# Mutating a minibinder against a Clostridium scindens hydrolase

The target is an alpha/beta hydrolase from Clostridium scindens, or possibly one domain of it.

Target sequence: MRYMEIPVRTECSQPYARLETYILDTPADKIRIARRPMVIICPGGGYEKLSYREGEPLAVHFMNQGYHACVLRYSVVPSRYPAALLELGMAMKLIHEHAQDWHVDTDKIILHGASAGGHLVASLGVFWHQKWLGKMLKV

Starting binder sequence: QRLRDLLDASASLARAAQDEDVSEEELERKMEEYLRALREQVREEKGRDSGAALIVPVPSFGDSDESYAKEERLWRLIAEILREWAFPR

Structure prediction before any mutation:
């Protein structure tokens, strides 16, 4: 397993904004055929704090089932919309950019959000169809 | 739409889980409603050929030891539903 902390900061982001990744190892003799789904976990906490129980424990839960996992420590107060949404968008971009190296099946990405994190992931779903389409056309 | 239904079911279940006046039977019914909404979301996404991400809002039950046990059971049930989409044959 590779654990990494990758900044996902914009001008409006808090200094702690980061993507914590839990990338399962792929044996060298399986690299060509072994791609895994990934779960992006957005913890709850009312946009005022981030629940630790809804982060790493969930990541471990999904890894035990064969998923790569990551936890988005998104900006909460005093940061405001759209800081957290942009940070989630950056996390999606990072996953796609690293998909080959991390052995991620980008057709099988789950955005898992508890409470306020649920609102966040649903919001990306709305913007994803509009903004990501423009990005896909440039790639 | 199904994502809105799933969001509503998630919020309703979270409120019920924290309400002392809600019976275990009513909580179980709300859990079944949430899981049904999740299955519909998964079925809809499975029928698409796009690479769109699967959006899964989930309830938070609070910070008591009793809440943690209920959440862990729900996490297992959610994972079973998601497995059909994430790990096709």
């Amino acid at each position: 397993m590779r654990y990494m902390e990758i900044p996902v900061r914009t001008e409006c982001s808090q200094p702690y904004a980061r993507l914590e990744t839990y990338i399962l190892d792929t044996p060298a003799d399986k690299i060509r055929i072994a791609r895994r789904p990934m779960v992006i976990i957005c913890p709850g906490g009312g946009y005022e704090k981030l629940s630790y129980r809804e982060g790493e424990p969930l990541a471990v839960h999904f890894m035990n089932q064969g998923y790569h996992a990551c936890v988005l420590r998104y900006s909460v107060v005093p940061s405001r919309y759209p800081a957290a949404l942009l940070e989630l968008g950056m996390a999606m971009k990072l996953i796609h950019e690293h998909a080959q190296d991390w052995h991620v099946d980008t057709d099988k990405i789950i955005l898992h959000g508890a409470s306020a994190g649920g609102h966040l992931v649903a919001s990306l779903g709305v913007f994803w169809h509009q903004k990501w389409l423009g990005k896909m056309l440039k790639v | 739409q199904r994502l809105r239904d799933l969001l509503d079911a998630s919020a309703s279940l979270a409120r019920a889980a924290q309400d002392e006046d809600v019976s275990e039977e009513e909580l179980e019914r709300k859990m079944e409603e949430y899981l049904r909404a999740l299955r519909e979301q998964v079925r809809e996404e499975k029928g698409r050929d796009s690479g769109a991400a699967l959006i899964v809002p989930v309830p938070s039950f609070g910070d008591s030891d009793e809440s943690y046990a209920k959440e862990e059971r729900l996490w297992r049930l959610i994972a079973e539903i998601l497995r059909e989409w994430a790990f096709p044959r």

Every structure and binding effect described here is a computed prediction, and none has been measured.

## Design 1: phenylalanine in place of Leu3, histidine in place of Leu54

Problem: The template, meaning the best design so far, is the starting binder. Its Leu3 rests on target Ala122, while Leu54 forms backbone hydrogen bonds with target Ile109 and Leu111 and lies against Ile110. Is this a gain-of-affinity pair of mutations?

Solution: No, predicted affinity falls sharply, and the template stays. Both new residues keep the old contacts, but binder Pro57 loses target Gly118 and binder Val58 loses target Ala114. A polar histidine may be a poor neighbour for the target's greasy Ile110, though either mutation could be responsible.

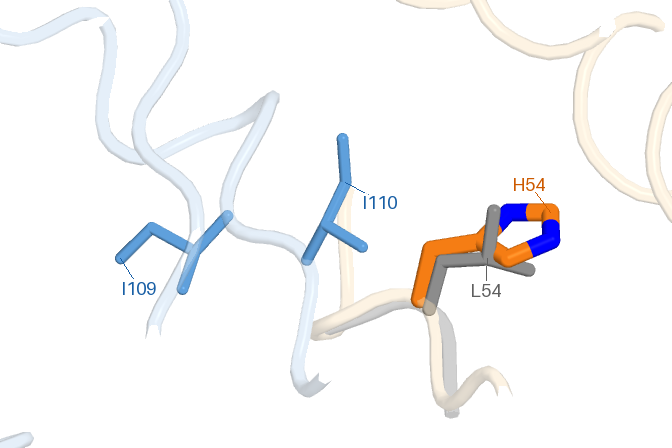
Histidine in place of Leu54 near target Ile109 and Ile110, with the old side chain gray, the new one orange and target residues blue. These views use one predicted model apiece and draw its polar contacts as dashes; the description keeps to bonds found in a majority of the models.

## Design 2: proline in place of Ala53, isoleucine in place of Ala79

Problem: Binder Ala53, in the loop before the strand, contacts target Ile109 and Leu111. Ala79, in the third helix, only grazes target His61 and Gln65. Is this variant worth pursuing for binding?

Solution: Yes, it is predicted to bind better and becomes the template. Pro53 adds target Met92 and Trp128 to its contacts, and Ile79 settles against target His61, Phe62 and Gln65. Both larger nonpolar side chains probably fill space that alanine leaves empty, but their contributions cannot be separated.

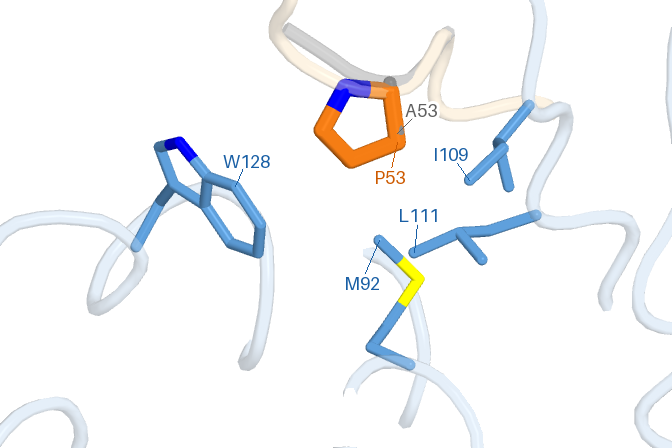
Proline in place of Ala53, with target Met92, Ile109, Leu111 and Trp128.

## Design 3: proline in place of Gly62

Problem: Gly62, in a binder loop, makes a backbone hydrogen bond to target Arg53. How would you characterise the mutation's impact on the bound state?

Solution: The modelled bound state is stabilised, and Pro62 is carried forward. It has no lasting target contact, and neighbouring Asp63 also loses its bond to target Arg53, so contacts do not explain the gain. Proline may stiffen the loop and lower the cost of ordering it on binding.

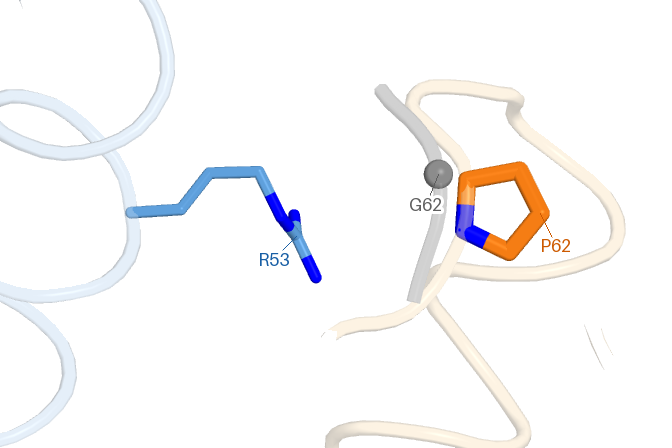
Proline in place of Gly62, with target Arg53.

## Design 4: alanine in place of Leu54

Problem: Leu54, in the binder's strand, pairs with the backbone of target Ile109 and Leu111 and leans on Ile110. How does the alanine variant bind compared with the template?

Solution: It is predicted to bind more weakly, so leucine stays. Ala54 keeps the hydrogen bonds and still touches target Ile110, but a lone methyl group presumably buries less nonpolar surface.

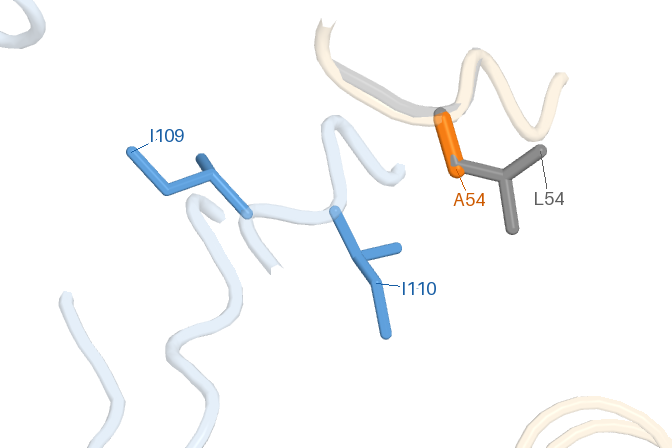
Alanine in place of Leu54, with target Ile109 and Ile110.

## Design 5: valine in place of Leu82

Problem: Leu82, in the binder's third helix, sits against target Phe62 and Ile110. For binding, is the valine variant an upgrade or a downgrade?

Solution: Neither; it is a predicted sideways move, and the template is kept. Val82 reaches target Ile110 but no longer Phe62. A shorter hydrophobic side chain appears sufficient here.

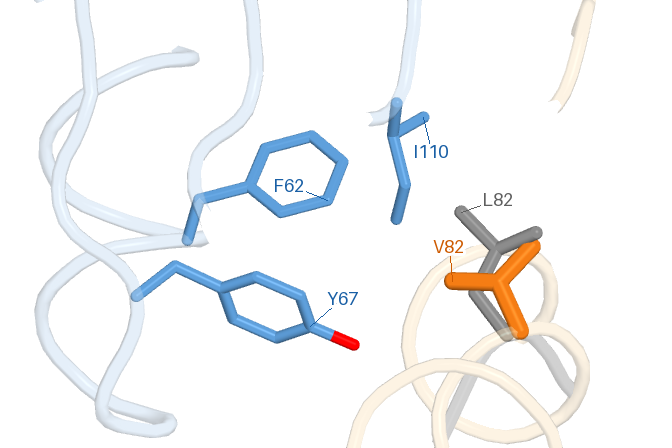
Valine in place of Leu82, with target Phe62, Tyr67 and Ile110.

## Design 6: arginine in place of Leu7

Problem: Leu7, in the binder's first helix, contacts target Ala122. Does the arginine variant lose affinity?

Solution: No, it gains predicted affinity and becomes the template. Arg7 still lies against target Ala122, while binder Ile79 and Arg83 pick up contacts with target Tyr67. The local contacts offer no clear cause, though a side chain with a water-friendly tip may suit this spot better than leucine.

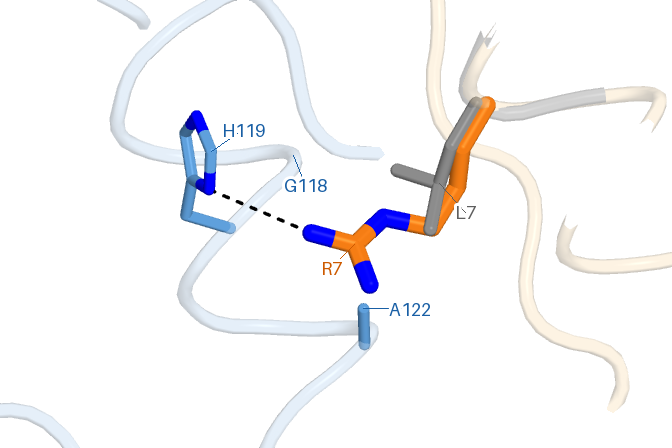
Arginine in place of Leu7, with target Gly118, His119 and Ala122.

## Design 7: aspartate in place of Glu84

Problem: Glu84, in the binder's third helix, has no persistent contact with the target. Is this a gain-of-affinity mutation?

Solution: No, computed affinity is about the same, and Glu84 stays. Asp84 also makes no lasting contact and carries the same charge. Binder Ile79 and Arg83 lose their contacts with target Tyr67, and Arg83 its bond to target Gln65, which suggests these matter little.

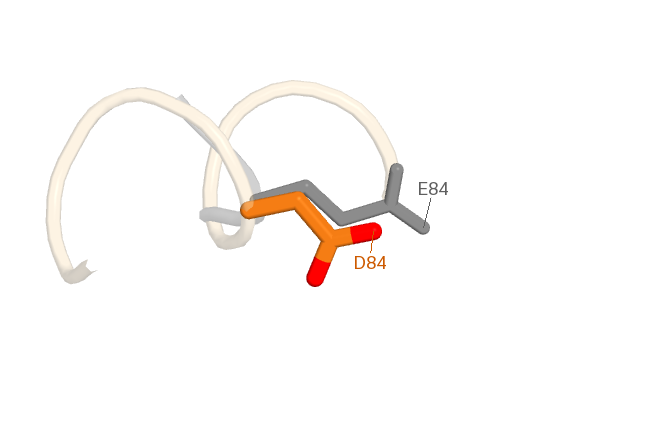
Aspartate in place of Glu84, with no target residue close enough to draw.

## Design 8: glutamate in place of Tyr68, alanine in place of Ile78

Problem: In the binder's third helix, Tyr68 lies against target Arg53, and Ile78 just brushes target His112. Is this variant worth pursuing for binding?

Solution: No, it is predicted to bind far worse and is dropped. The complex cannot be modelled reliably, so no new contacts can be described. Losing the aromatic ring beside target Arg53 may be costly, and alanine at 78 may weaken the binder's own packing, but neither effect is isolated.

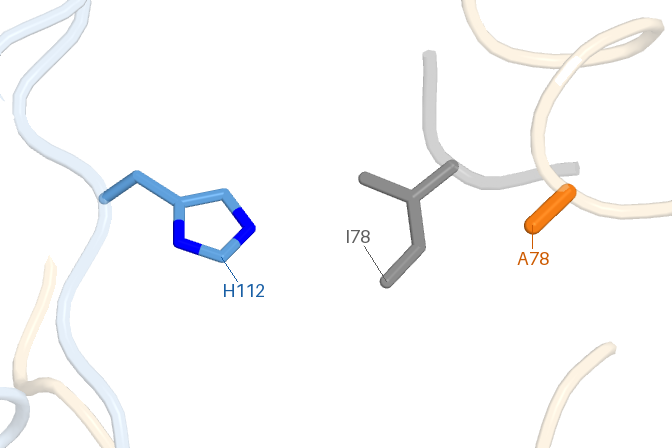
Alanine in place of Ile78 near target His112, with the variant laid onto the template's pose.

## Design 9: serine in place of Val58, phenylalanine in place of Tyr68, glutamine in place of Glu72

Problem: Val58, in the binder's strand, contacts target His112 and Ala114 and pairs with the backbone of Gly113. Binder Tyr68 rests on target Arg53, and Glu72 scarcely reaches target His61. What do these mutations do to the bound state?

Solution: The modelled bound state is stabilised, and all three enter the template. Ser58 hydrogen-bonds to target His112 and pairs with the backbone of Gly113 and Ser115. Phe68 covers target Pro57 as well as Arg53, and Gln72 hydrogen-bonds to target His61. Binder Asp63 replaces Glu71 in a salt bridge to target Arg53. Polar partners for both histidines plausibly help, though no single mutation can take the credit.

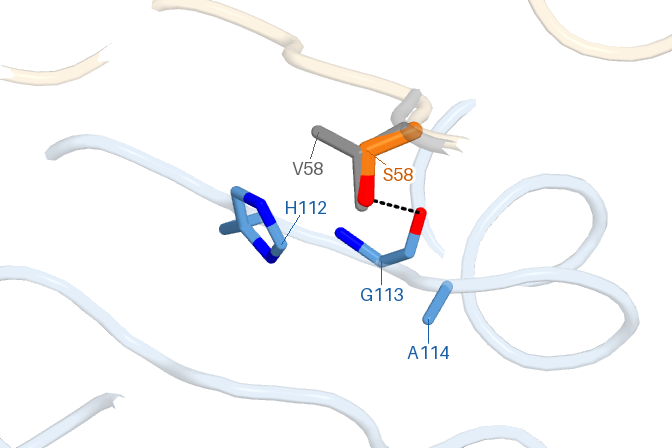
Serine in place of Val58, with target His112, Gly113 and Ala114.

## Design 10: isoleucine in place of Leu54

Problem: Binder Leu54 still pairs with target Ile109 and Leu111 and contacts Ile110. How does the isoleucine variant bind compared with the template?

Solution: It is predicted to bind much as the template does, and leucine is retained. Ile54 makes the same contacts, although binder Pro53 loses target Met92. Together with the histidine and alanine results, this suggests that nonpolar bulk matters more here than exact branching.

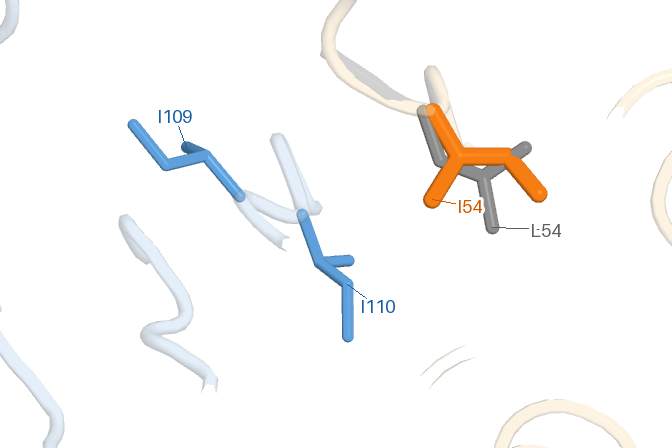
Isoleucine in place of Leu54, with target Ile109 and Ile110.

## Design 11: methionine in place of Ile79, aspartate in place of Phe87

Problem: Binder Ile79 sits against target His61, Phe62 and Gln65. Phe87, in the binder's tail, covers target Pro37, Gly66 and Tyr67. For binding, is this variant an upgrade or a downgrade?

Solution: It is a large predicted downgrade, and the template stands. Met79 keeps the same partners, while Asp87 leaves its patch and only skims target Lys108. Binder Ser64, Asp65 and Phe68 all lose target Arg53. Aspartate seems ill suited to a largely nonpolar patch, but this pair cannot show which mutation does the harm.

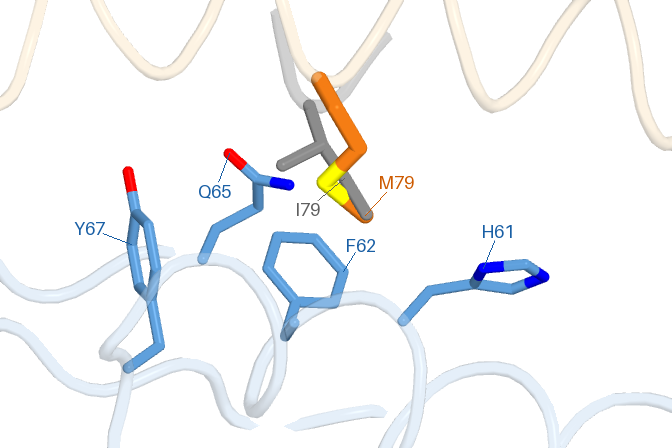
Methionine in place of Ile79, with target His61, Phe62, Gln65 and Tyr67.

## Design 12: alanine in place of Tyr34

Problem: Tyr34, in the binder's second helix, makes no sustained target contact. Does the alanine variant lose affinity?

Solution: Yes, much predicted affinity is lost, so Tyr34 stays. Ala34 is also out of contact, and the loss of packing between binder Ser58 and target His112 hardly explains the drop. The tyrosine may support the fold that holds the binding residues in position.

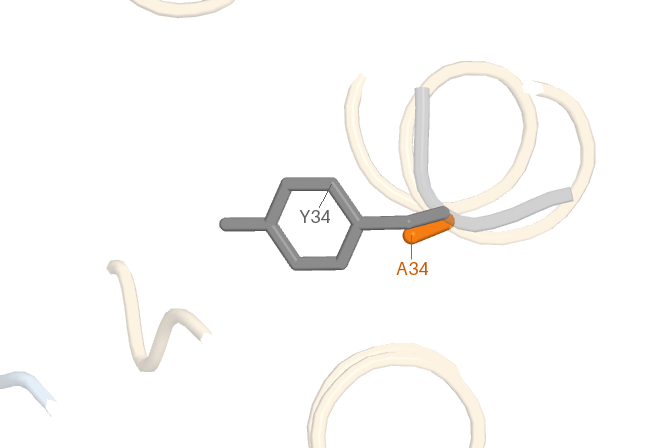
Alanine in place of Tyr34, with no target residue near enough to show.

## Design 13: glutamate in place of Ile78

Problem: Binder Ile78 makes only glancing contact with target His112. Is this a gain-of-affinity mutation?

Solution: No, predicted affinity is essentially unchanged, and Ile78 stays. Glu78 hydrogen-bonds to target His112, but binder Ser58 loses its own bond to that residue, and binder Leu54 comes away from target Ile110. The new bond seems to replace an existing one without adding anything.

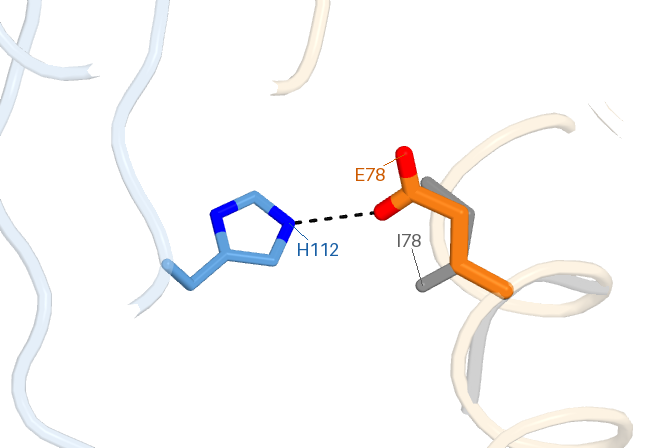
Glutamate in place of Ile78, with target His112.

## Design 14: valine in place of Gly51, arginine in place of Leu54, glutamate in place of Val56

Problem: Gly51, in a binder loop, lightly touches target Thr106, Asp107 and Trp128. Binder Leu54 and Val56 pair with the target strand at Ile109, Leu111 and Gly113. Both lie against its Ile110, and Val56 also meets its His112. Is this variant worth pursuing for binding?

Solution: No, it is predicted to bind far worse and is discarded. No dependable bound arrangement emerges. Burying two charges against a hydrophobic strand is the likeliest cause, although losing the flexible glycine could contribute.

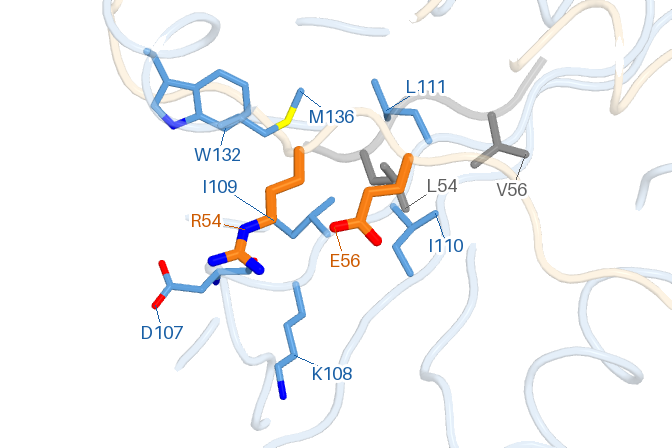
Arginine in place of Leu54 and glutamate in place of Val56, with target residues including Lys108, Ile109, Ile110 and Leu111.

## Design 15: glycine in place of Pro57, asparagine in place of Glu71, phenylalanine in place of Gln72

Problem: Binder Pro57 rests on target Gly118, Glu71 sits near the like-charged target Glu54, and Gln72 hydrogen-bonds to target His61. How do these mutations affect the bound state?

Solution: The modelled bound state is strongly destabilised, and the template is kept. Gly57 merely brushes target Gly113, Asn71 has no lasting contact, and Phe72 touches target His61 without a hydrogen bond. A looser strand and the missing bond may outweigh any relief of charge repulsion, though the effects cannot be separated.

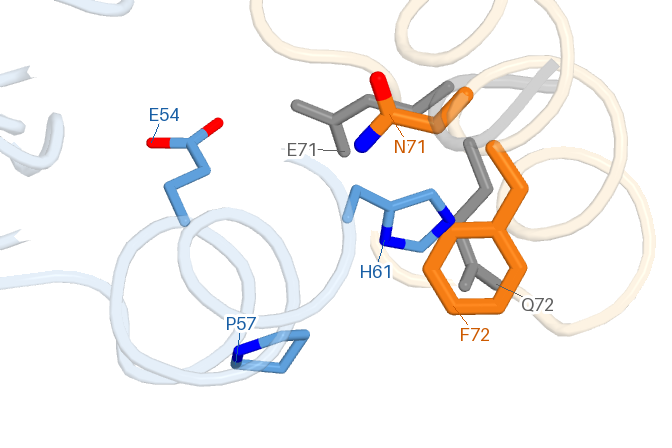
Phenylalanine in place of Gln72 and asparagine in place of Glu71, with target Glu54, Pro57 and His61.

## Design 16: methionine in place of Ile79

Problem: Binder Ile79 contacts target His61, Phe62 and Gln65. How does a variant with only this mutation bind compared with the template?

Solution: It is predicted to bind much more weakly, so Ile79 stays. Met79 has the same partners, but binder Ser64, Asp65 and Phe68 again lose target Arg53. The longer, more flexible side chain may shift how the helix sits. This mutation alone could account for design 11, leaving the cost of aspartate at 87 unknown.

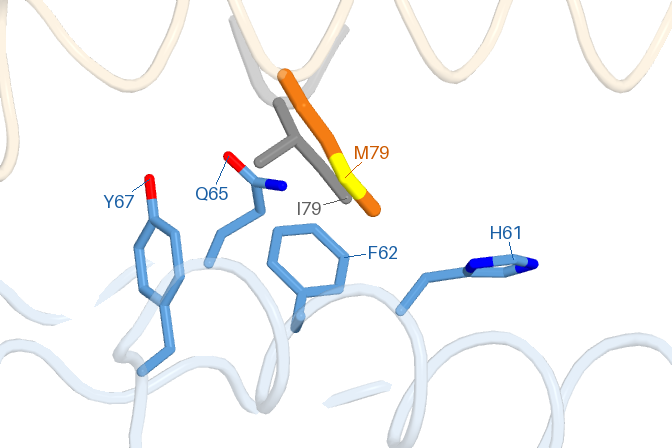
Methionine alone in place of Ile79, with target His61, Phe62, Gln65 and Tyr67.

## Design 17: arginine in place of Asp5, glutamate in place of Arg7

Problem: In the binder's first helix, Asp5 has no regular target contact and Arg7 lies against target Ala122. For binding, is this variant an upgrade or a downgrade?

Solution: Neither; the prediction is a sideways move, and the template remains. Arg5 stays out of contact, and Glu7 only grazes target Ala122. Unless the mutations offset each other, position 7 does not seem to need a positive charge.

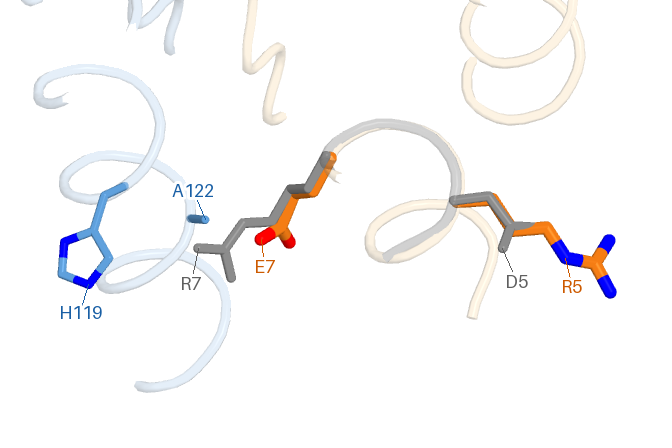
Glutamate in place of Arg7 and arginine in place of Asp5, with target His119 and Ala122.

## Design 18: aspartate in place of Glu71, aspartate in place of Arg76, glycine in place of Leu82

Problem: In the binder's third helix, Glu71 lies near target Glu54, Arg76 against target His61, and Leu82 against target Phe62 and Ile110. Does this variant lose affinity?

Solution: Yes, predicted affinity is lost, and the mutations are not kept. Asp71 forms a salt bridge with target Arg53 while binder Asp65 loses one, and Asp76 hydrogen-bonds to target His61. Gly82 gives up both nonpolar contacts and barely reaches target Tyr67. Glycine, which also tends to weaken helices, is the likeliest culprit but is not tested alone.

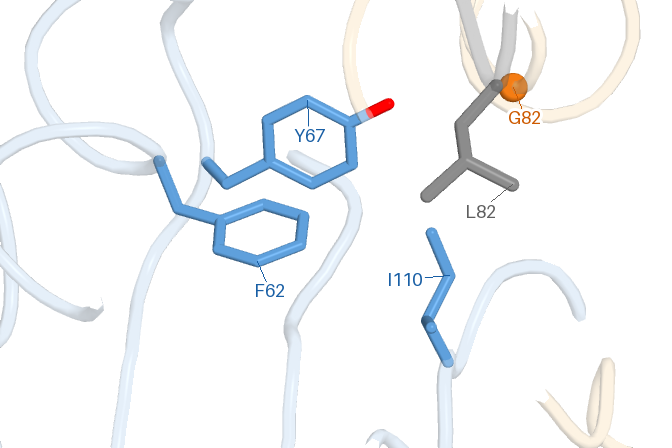
Glycine in place of Leu82, with target Phe62, Tyr67 and Ile110.

## The best design

Design 9 is the best overall, with a confidently modelled interface and far better predicted binding than the starting binder. Its mutations are Arg7, Pro53, Ser58, Pro62, Phe68, Gln72 and Ile79.

Final binder sequence: QRLRDLRDASASLARAAQDEDVSEEELERKMEEYLRALREQVREEKGRDSGAPLIVPSPSFPDSDESFAKEQRLWRLIIEILREWAFPR

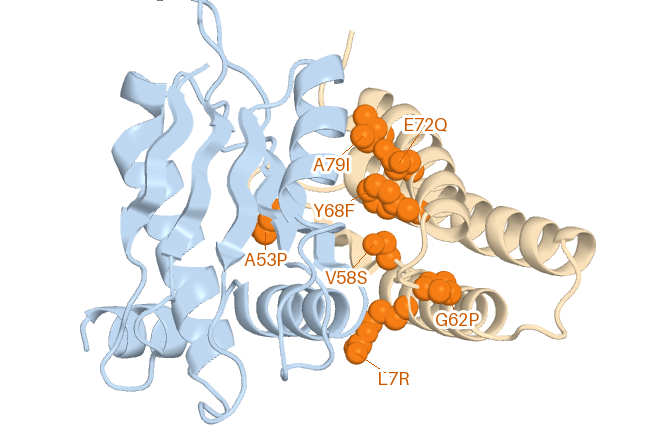
The final complex, with the target pale blue, the binder pale orange and side chains that differ from the start as orange spheres.

## What this target wants from a binder

The predictions favor a binder strand, residues 54 to 58, paired with the target's backbone from Ile109 to Ser115. Position 54 does best with leucine or isoleucine, beside nonpolar Ile55, Val56 and Pro57. The best design flanks these with Pro53 against target Met92 and Trp128, and Ser58 bonded to target His112.

They also favor a helix laid across target Pro57, Leu58, His61 and Phe62, with an aromatic ring at 68, glutamine at 72, tryptophan at 75, isoleucine at 79 and leucine or valine at 82. Binder Trp85 and Phe87 extend the nonpolar contact, while Asp63 and Asp65 pair with target Arg53. Several of these residues change only in groups or never change, so their individual worth is uncertain. Proline at 62 and arginine at 7 each help without making a new contact of their own.

The predictions argue against alanine at 54, methionine at 79 and removing the ring of Tyr34. Less certainly, they disfavor charges on the strand's hydrophobic face and glycine at 57 or 82.